The target was a ubiquitin-like domain-containing protein from Gemmatimonadaceae.

Target sequence: MSGFPNTLRVRPGILSVTPNGAPAVWTLRVQAADAWDAVRVECTPDTTVRAMKQAAMADLLPDIEHHEQYLVKLRGAEIFNEALTLQQAGALNASTLFLTSRRRRPVR

Starting binder sequence: SFAEELNEIDNIIVESAYAVVLDPNASPEEKRAARRANYLYFGESLSEEQKRRIIELAKRNIARGFDYIRFIIELDRLLRELLQ

Predicted starting complex, target first:
């Protein structure tokens, strides 16, 4: 074992979010702060932020019906235009994305 | 590259924070520090210089024999210092 825990509370496996028939070439980690859980997402640089967000939220936050109440951050910055591809938004292979509620105050 | 280092540090931080929160032997204070560090690191916009200080902290912890509770406590302190 690498000395780091591999225990994610989300179901075993990896979500696949690829445009029509494209092979997955990236794997991301998507963290949902409210759930204290994360999921791995296989995708492509052309996968949109919105498609990734919707798939990750369906798995991590299945009881949340209004996805617009959550934002996606990459390296601390909100991705305001969720129609961007992951590459256009500045993600790289192995990036970690952060889902959090718009109404939550930062902990200090 | 720097981007690859950032991805590695992101993974170390999220894995460490989750390890602390789920560790039955971690104190309530340690779990609070893990939650705060995770929110601050992923939720705040940090400069490249600030991220390099965090990478250096992780490297020092690896060199000392990595301990995720110690790392998270030190990271929480550093983040609160950087973001004051």
């Amino acid at each position: 074992m690498s000395g780091f825990p591999n225990t994610l509370r989300v179901r075993p496996g990896i979500l696949s979010v690829t445009p029509n028939g494209a092979p997955a070439v990236w794997t991301l980690r998507v963290q949902a702060a409210d759930a204290w859980d994360a999921v791995r997402v296989e995708c492509t640089p052309d996968t949109t932020v919105r498609a990734m967000k919707q798939a990750a939220m369906a798995d991590l936050l299945p009881d949340i019906e209004h996805h617009e109440q959550y934002l996606v951050k990459l390296r601390g910055a909100e991705i305001f235009n969720e129609a961007l591809t992951l590459q256009q938004a500045g993600a790289l292979n192995a990036s970690t994305l952060f889902l959090t509620s718009r109404r939550r105050r930062p902990v200090r | 590259s720097f981007a690859e280092e950032l991805n590695e540090i992101d993974n170390i931080i999220v894995e460490s924070a989750y390890a602390v929160v789920l560790d039955p032997n971690a104190s309530p204070e340690e779990k609070r520090a893990a939650r705060r560090a995770n929110y601050l690191y992923f939720g705040e916009s940090l400069s490249e210089e600030q991220k390099r200080r965090i990478i250096e902290l992780a490297k020092r912890n690896i060199a000392r024999g990595f301990d995720y509770i110690r790392f998270i406590i030190e990271l929480d302190r550093l983040l609160r210092e950087l973001l004051q």

All structures and changes in binding described here were computed predictions, not measurements.

The first trial changed valine 14 to methionine in the binder's first helix, where valine had rested against the target's Arg29. Predicted binding improved, and this variant became the current lead. Met14 kept that contact and also reached the target's Gln31 and Ala38, suggesting that a longer, flexible hydrophobic side chain covered this strand surface more fully.

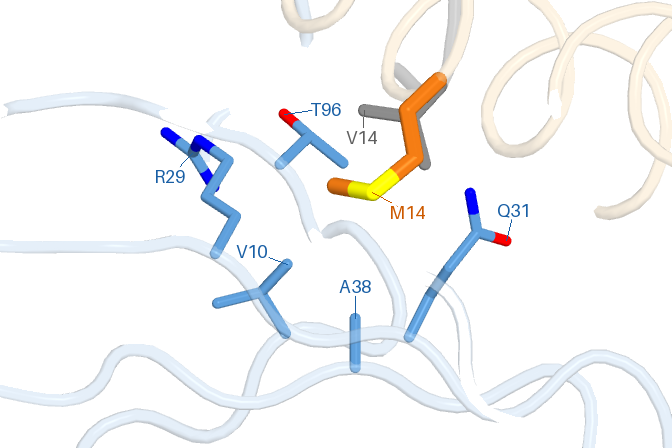
Valine 14 to methionine, with the old side chain in gray, the new one in orange, and target residues including Arg29, Gln31 and Ala38 in blue. In every panel, a dashed line is a polar contact in that particular model; a bond that most other predictions lack is treated as absent in the text.

Trial 2 mutated tyrosine 18 to phenylalanine, one helical turn along. The tyrosine had packed against the target's Leu8, Gln31, Trp36 and Asp37, with hydrogen bonds to Gln31 and the Asp37 backbone. The result was a predicted gain, and the mutation was kept. Phe18 still lay against Gln31, Trp36 and Asp37, while the binder's Phe42 gained contact with Gln31. Ring packing probably mattered more here than the hydroxyl, whose hydrogen bonds may not have repaid the cost of leaving water.

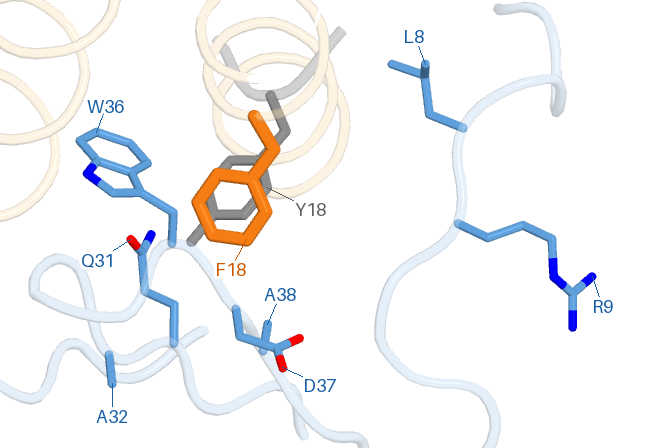
Tyrosine 18 to phenylalanine, with target residues including Leu8, Gln31, Trp36 and Asp37.

Trial 3 combined isoleucine 9 to valine and asparagine 11 to arginine in the first helix with lysine 51 to glutamate in the third. Ile9 had no persistent target contact, Asn11 hydrogen-bonded to the target's Arg29, and Lys51 only grazed its Arg75. Together the mutations were predicted to strengthen binding, and all were carried forward. Val9 brushed the target's Met1, Arg11 lay against its Phe4 and Arg29, and Glu51 formed a salt bridge with Arg75. The binder's Leu6, Asp10 and Tyr41 also engaged Arg75. Replacing a positive charge with a negative one beside that arginine plausibly helped, although the trial did not separate the contributions.

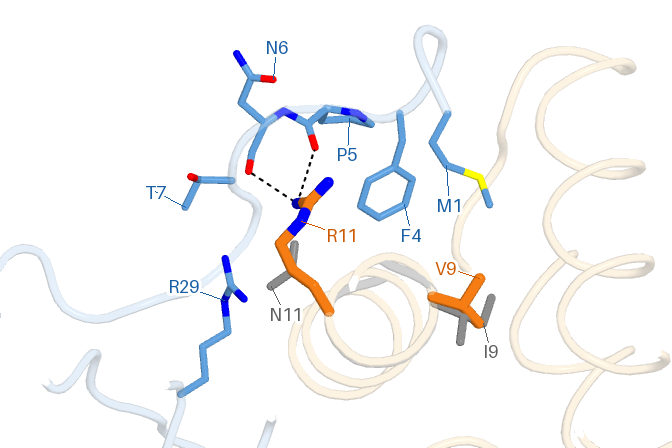
Asparagine 11 to arginine and isoleucine 9 to valine, with target residues including Met1, Phe4 and Arg29.

In trial 4 the mutation was leucine 22 to phenylalanine, at a first-helix position that touched the target's Arg9. Predicted binding was essentially unchanged, so the current lead stood. Phe22 reached the target's Trp36 as well as Arg9, but the binder's Tyr39 lost contact with Trp36, perhaps an even exchange.

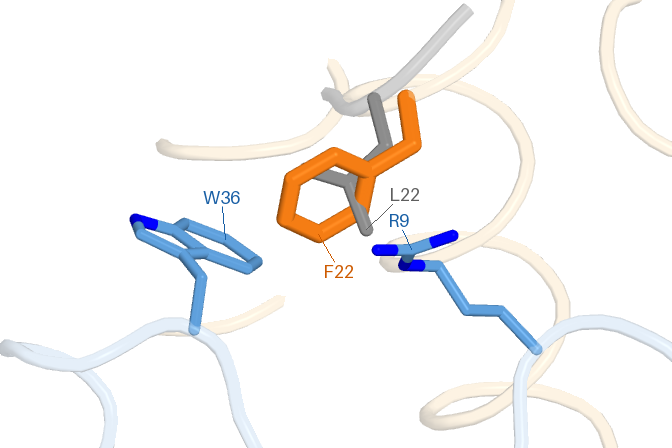
Leucine 22 to phenylalanine, beside the target's Arg9 and Trp36.

Trial 5 brought together leucine 6 to glutamine, arginine 11 to tryptophan and glycine 43 to glutamine. In the first helix, Leu6 had contacted the target's Arg75, and Arg11 its Phe4 and Arg29; in the second, Gly43 made a backbone hydrogen bond to its Lys73. A large predicted loss followed, and the variant was set aside. It could not be placed reliably on the target, so no new contacts could be read and no single mutation blamed.

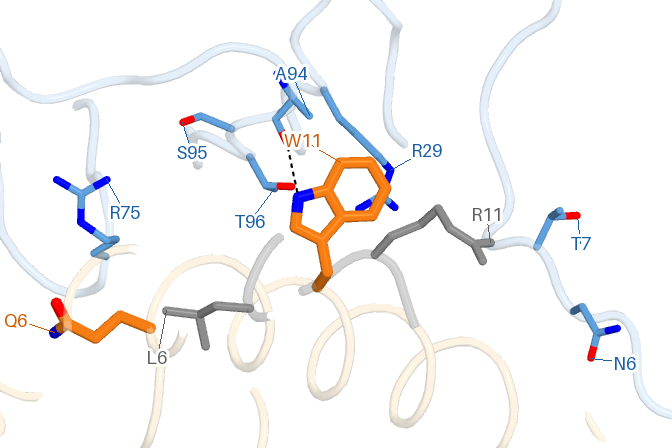
Arginine 11 to tryptophan and leucine 6 to glutamine, with target residues including Arg29 and Arg75.

Trial 6 changed phenylalanine 18 to glutamate, where the ring sat among the target's Gln31, Trp36, Asp37 and Ala38. Predicted binding was sharply reduced, and Phe18 stayed. No dependable binding orientation emerged, but the mutation would be expected to remove aromatic packing and bring a negative charge close to Asp37.

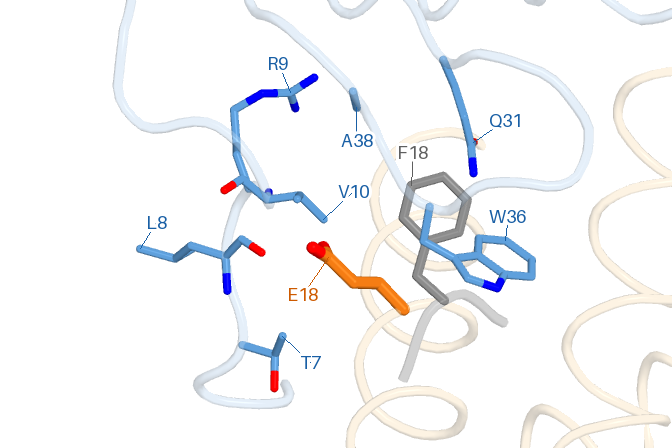
Phenylalanine 18 to glutamate, with target residues including Gln31, Trp36 and Ala38.

Trial 7 mutated lysine 59 to valine in the third helix, where the lysine leaned on the target's Met1. There was little change in predicted binding, and the mutation was not kept. Val59 made no lasting target contact, and the binder's Glu8 also let go of Met1. These contacts with the end of the target chain apparently contributed little.

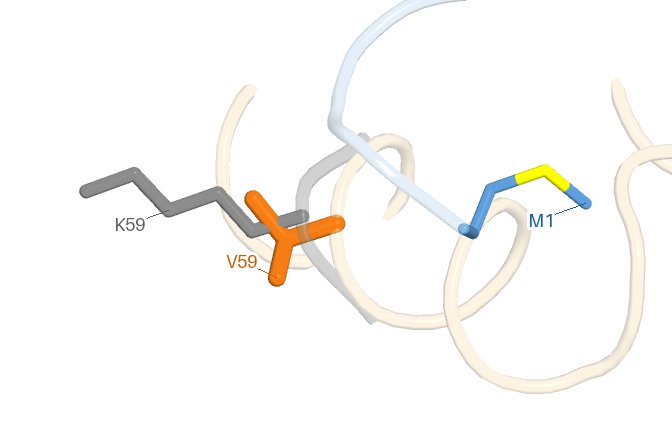
Lysine 59 to valine, with the target's Met1.

Trial 8 changed aspartate 10 to glutamate, arginine 11 to aspartate and phenylalanine 18 to glutamine, all in the first helix. Asp10 had formed a salt bridge with the target's Arg75, Arg11 had touched its Phe4 and Arg29, and Phe18 had occupied the patch around its Trp36. The combination was predicted to weaken binding greatly and was dropped. The modelled complex was too uncertain to interpret. Losing the ring was a plausible contributor, given trial 6, but the other mutations could also have mattered.

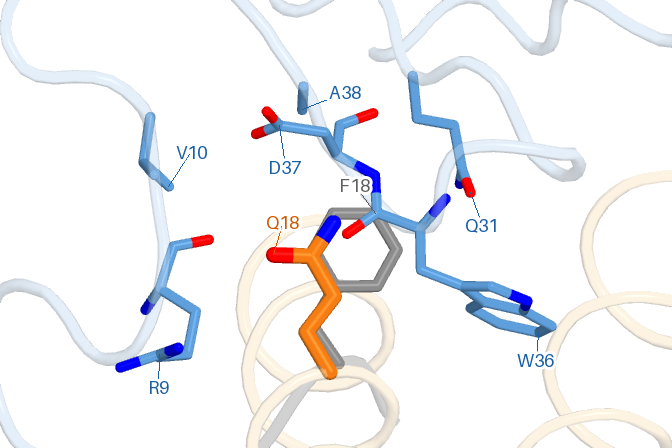
Phenylalanine 18 to glutamine, superimposed on the earlier design's pose, with target residues including Gln31, Trp36 and Asp37.

Trial 9 mutated leucine 22 to tyrosine, again at the contact with the target's Arg9. Predicted binding stayed about level, and leucine was retained. Tyr22 packed against the target's Arg9 and Trp36 and hydrogen-bonded to the Trp36 backbone, while the binder's Glu8, Ile12 and Lys59 lost contact with the target's Met1. As with phenylalanine, a larger ring here seemed to redistribute contacts without a net benefit.

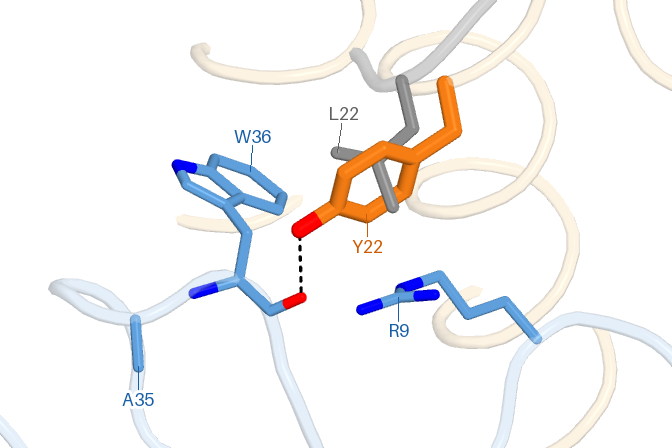
Leucine 22 to tyrosine, with the target's Arg9, Ala35 and Trp36.

Trial 10 changed aspartate 10 to leucine, at the first helix's salt bridge to the target's Arg75. This gave a large predicted loss, so Asp10 remained. The variant had no reliable docked position. Leucine resembles aspartate in shape but cannot pair with arginine's charge, which pointed to the carboxylate as the important feature.

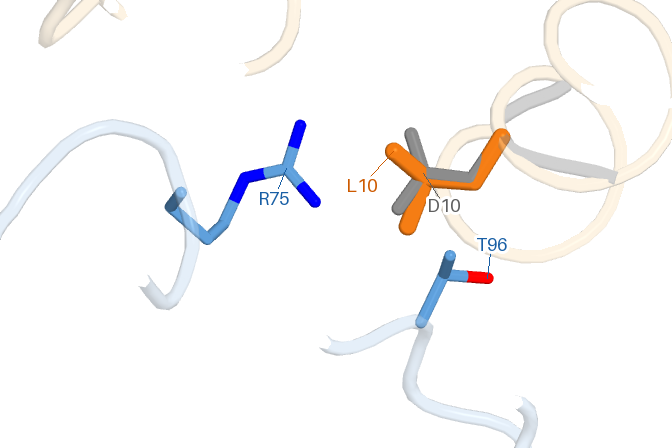
Aspartate 10 to leucine, superimposed on the earlier design's pose, with the target's Arg75 and Thr96.

In trial 11, glycine 43 to glutamate put a side chain on the second-helix residue that made a backbone hydrogen bond to the target's Lys73. Predicted binding was reduced, and glycine was kept. Glu43 preserved that bond, added a salt bridge to Lys73, packed against the target's Phe98 and hydrogen-bonded to its Thr100, while the binder's Ala19 lost contact with the target's Leu8. The contacts did not readily explain the loss; crowding or partial burial of the charge may have outweighed them.

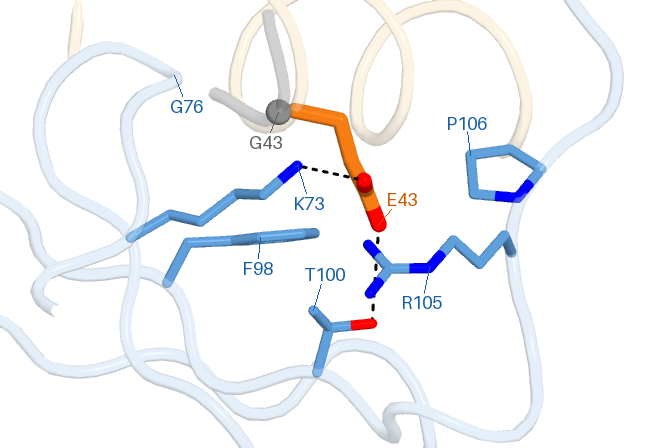
Glycine 43 to glutamate, with target residues including Lys73, Phe98 and Thr100.

Trial 12 tested arginine 11 to aspartate alone, replacing the side chain that lay against the target's Phe4 and Arg29. Predicted binding fell steeply, and the current lead was retained. Asp11 formed a salt bridge with Arg29 but no longer reached Phe4, and the binder's Phe18 and Ala19 lost contact with the target's Ala38 and Leu8, respectively. Arginine's length and packing surface thus appeared more valuable here than a charge complementary to Arg29.

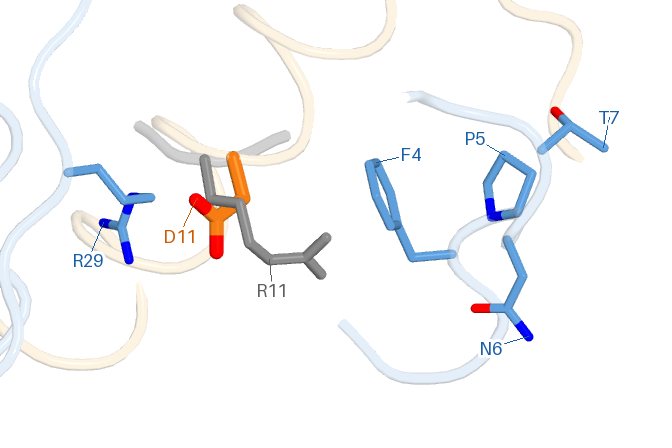
Arginine 11 to aspartate, with target residues including Phe4 and Arg29.

Trial 13 returned methionine 14 to valine. In the current lead, the methionine contacted the target's Gln31 and Ala38. The reversal was predicted to weaken binding substantially and was not adopted. Val14 reached only Gln31, and the binder's Tyr39 came away from the target's Trp36. In agreement with the first trial, the branched valine seemed too short to span this surface.

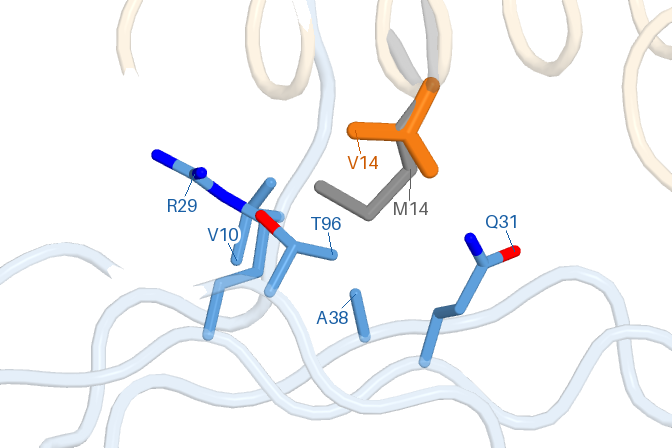
Methionine 14 to valine, with target residues including Arg29, Gln31 and Ala38.

Trial 14 changed arginine 35 to aspartate in the second helix, where the arginine rested on the target's Trp36. Predicted binding was much the same, so Arg35 stayed. Asp35 still touched Trp36 and gained a salt bridge to the target's Arg104, but the binder's Tyr39 and Phe42 lost their respective contacts with the target's Trp36 and Gln31. The new charge pair may have merely offset the lost packing.

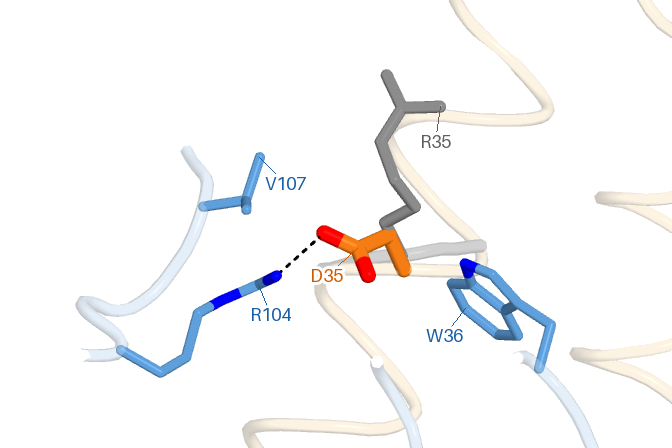
Arginine 35 to aspartate, with the target's Trp36, Arg104 and Val107.

Trial 15 mutated glutamate 44 to lysine in a binder loop that only skimmed the target's Arg75 and Gly76. The prediction showed no appreciable change in binding, and the current lead stood. Lys44 made equally marginal contact, suggesting that this position lay too far out for its charge to matter much.

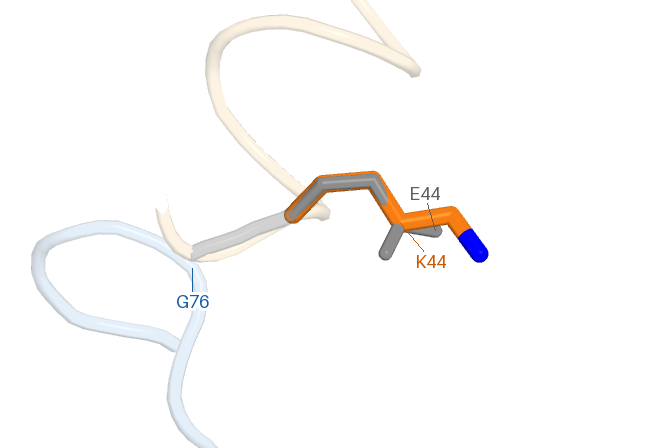
Glutamate 44 to lysine, near the target's Gly76.

Trial 16 combined aspartate 10 to asparagine, isoleucine 12 to phenylalanine and isoleucine 62 to glutamine. In the first helix, Asp10 had paired with the target's Arg75 and Ile12 had touched its Met1 and Phe4; Ile62, in the third, also touched Met1. The outcome was a large predicted loss, and none was kept. Asn10 only grazed the target's Arg75 and Thr96, Phe12 retained Phe4 alone, and Gln62 just brushed the target's Ser2. The binder's Ala19 and Tyr39 also lost packing. The missing salt bridge was a likely factor, consistent with trial 10, though its effect was not isolated.

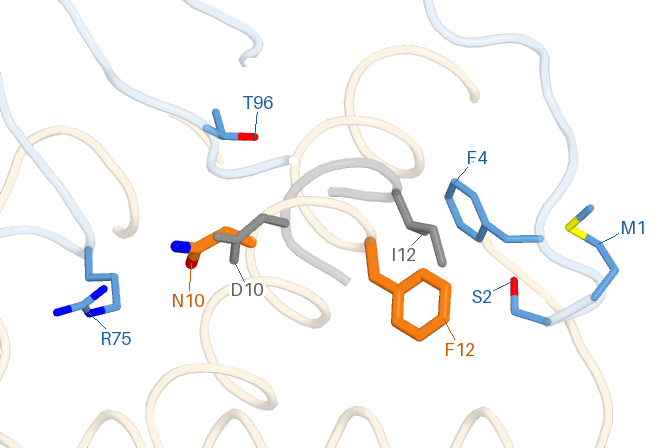
Isoleucine 12 to phenylalanine and aspartate 10 to asparagine, with target residues including Met1, Phe4 and Arg75.

Trial 17 changed glutamate 8 to lysine, phenylalanine 18 to tyrosine and leucine 22 to phenylalanine along the first helix. Glu8 had touched the target's Met1, Phe18 the patch around its Trp36, and Leu22 its Arg9. Predicted binding was effectively unchanged, and the variant was not adopted. Lys8 had no persistent contact, Tyr18 kept the ring packing and restored the hydrogen bonds to the target's Gln31 and Asp37 backbone, and Phe22 added contact with Trp36. The binder's Ala19, Tyr39 and Phe42 each lost some packing. Tyrosine was evidently tolerated in this combination, so the preference seen in trial 2 may have depended on its surroundings.

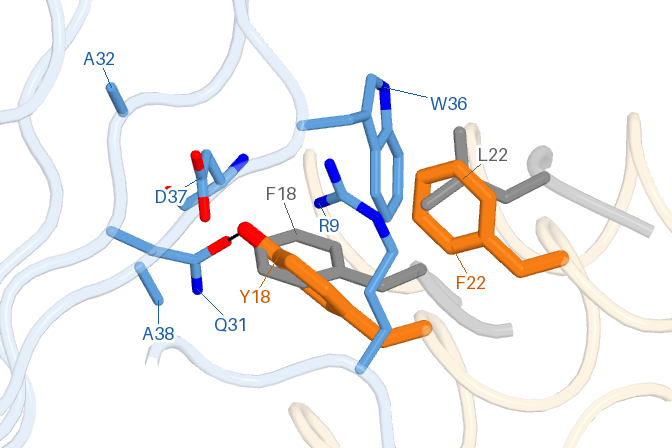
Phenylalanine 18 to tyrosine and leucine 22 to phenylalanine, with target residues including Arg9, Gln31, Trp36 and Asp37.

The best design overall was the one from trial 3, carrying Val9, Arg11, Met14, Phe18 and Glu51. It showed a large predicted gain over the starting binder, and its interface was modelled with confidence.

Final binder sequence: SFAEELNEVDRIIMESAFAVVLDPNASPEEKRAARRANYLYFGESLSEEQERRIIELAKRNIARGFDYIRFIIELDRLLRELLQ

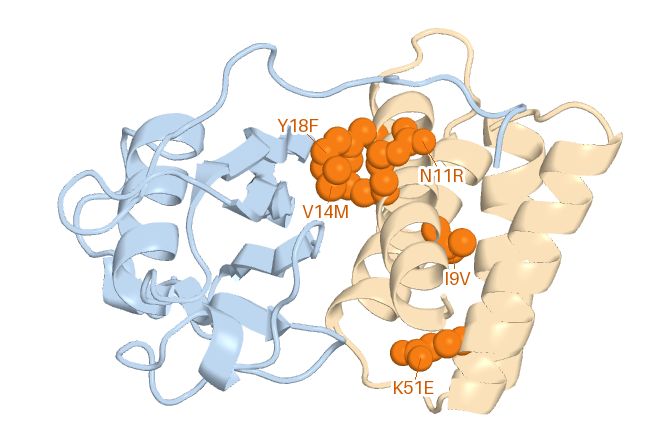
The whole final complex, with the target in pale blue, the binder in pale orange, and side chains that differ from the start as orange spheres.

Taken together, the predictions favored a first helix that packed broadly against the target's strands and neighboring loop. That meant a long hydrophobic side chain such as methionine at binder position 14, reaching the target's Gln31 and Ala38, and an aromatic ring at 18 against its Trp36 and Asp37, with phenylalanine preferred in the direct comparison. At position 11 they favored arginine, long enough to lie against the target's Phe4 and Arg29. Around the target's Arg75 they favored acidic partners, most clearly Asp10, with Glu51 supported only as part of a combination. The second helix supplied further contacts through Asn38, Tyr39, Tyr41 and Phe42, which were never varied, and glycine was preferred to glutamate at 43.

The predictions argued against removing the negative charge at binder position 10, putting aspartate at 11, shortening 14 to valine, or replacing the ring at 18 with a charged side chain. The substitutions tried at 22, 35, 44 and 59 made little difference. An added salt bridge or hydrogen bond was not enough by itself for a predicted gain, and the favored design kept both its central packing and its charge pairing with the target's Arg75.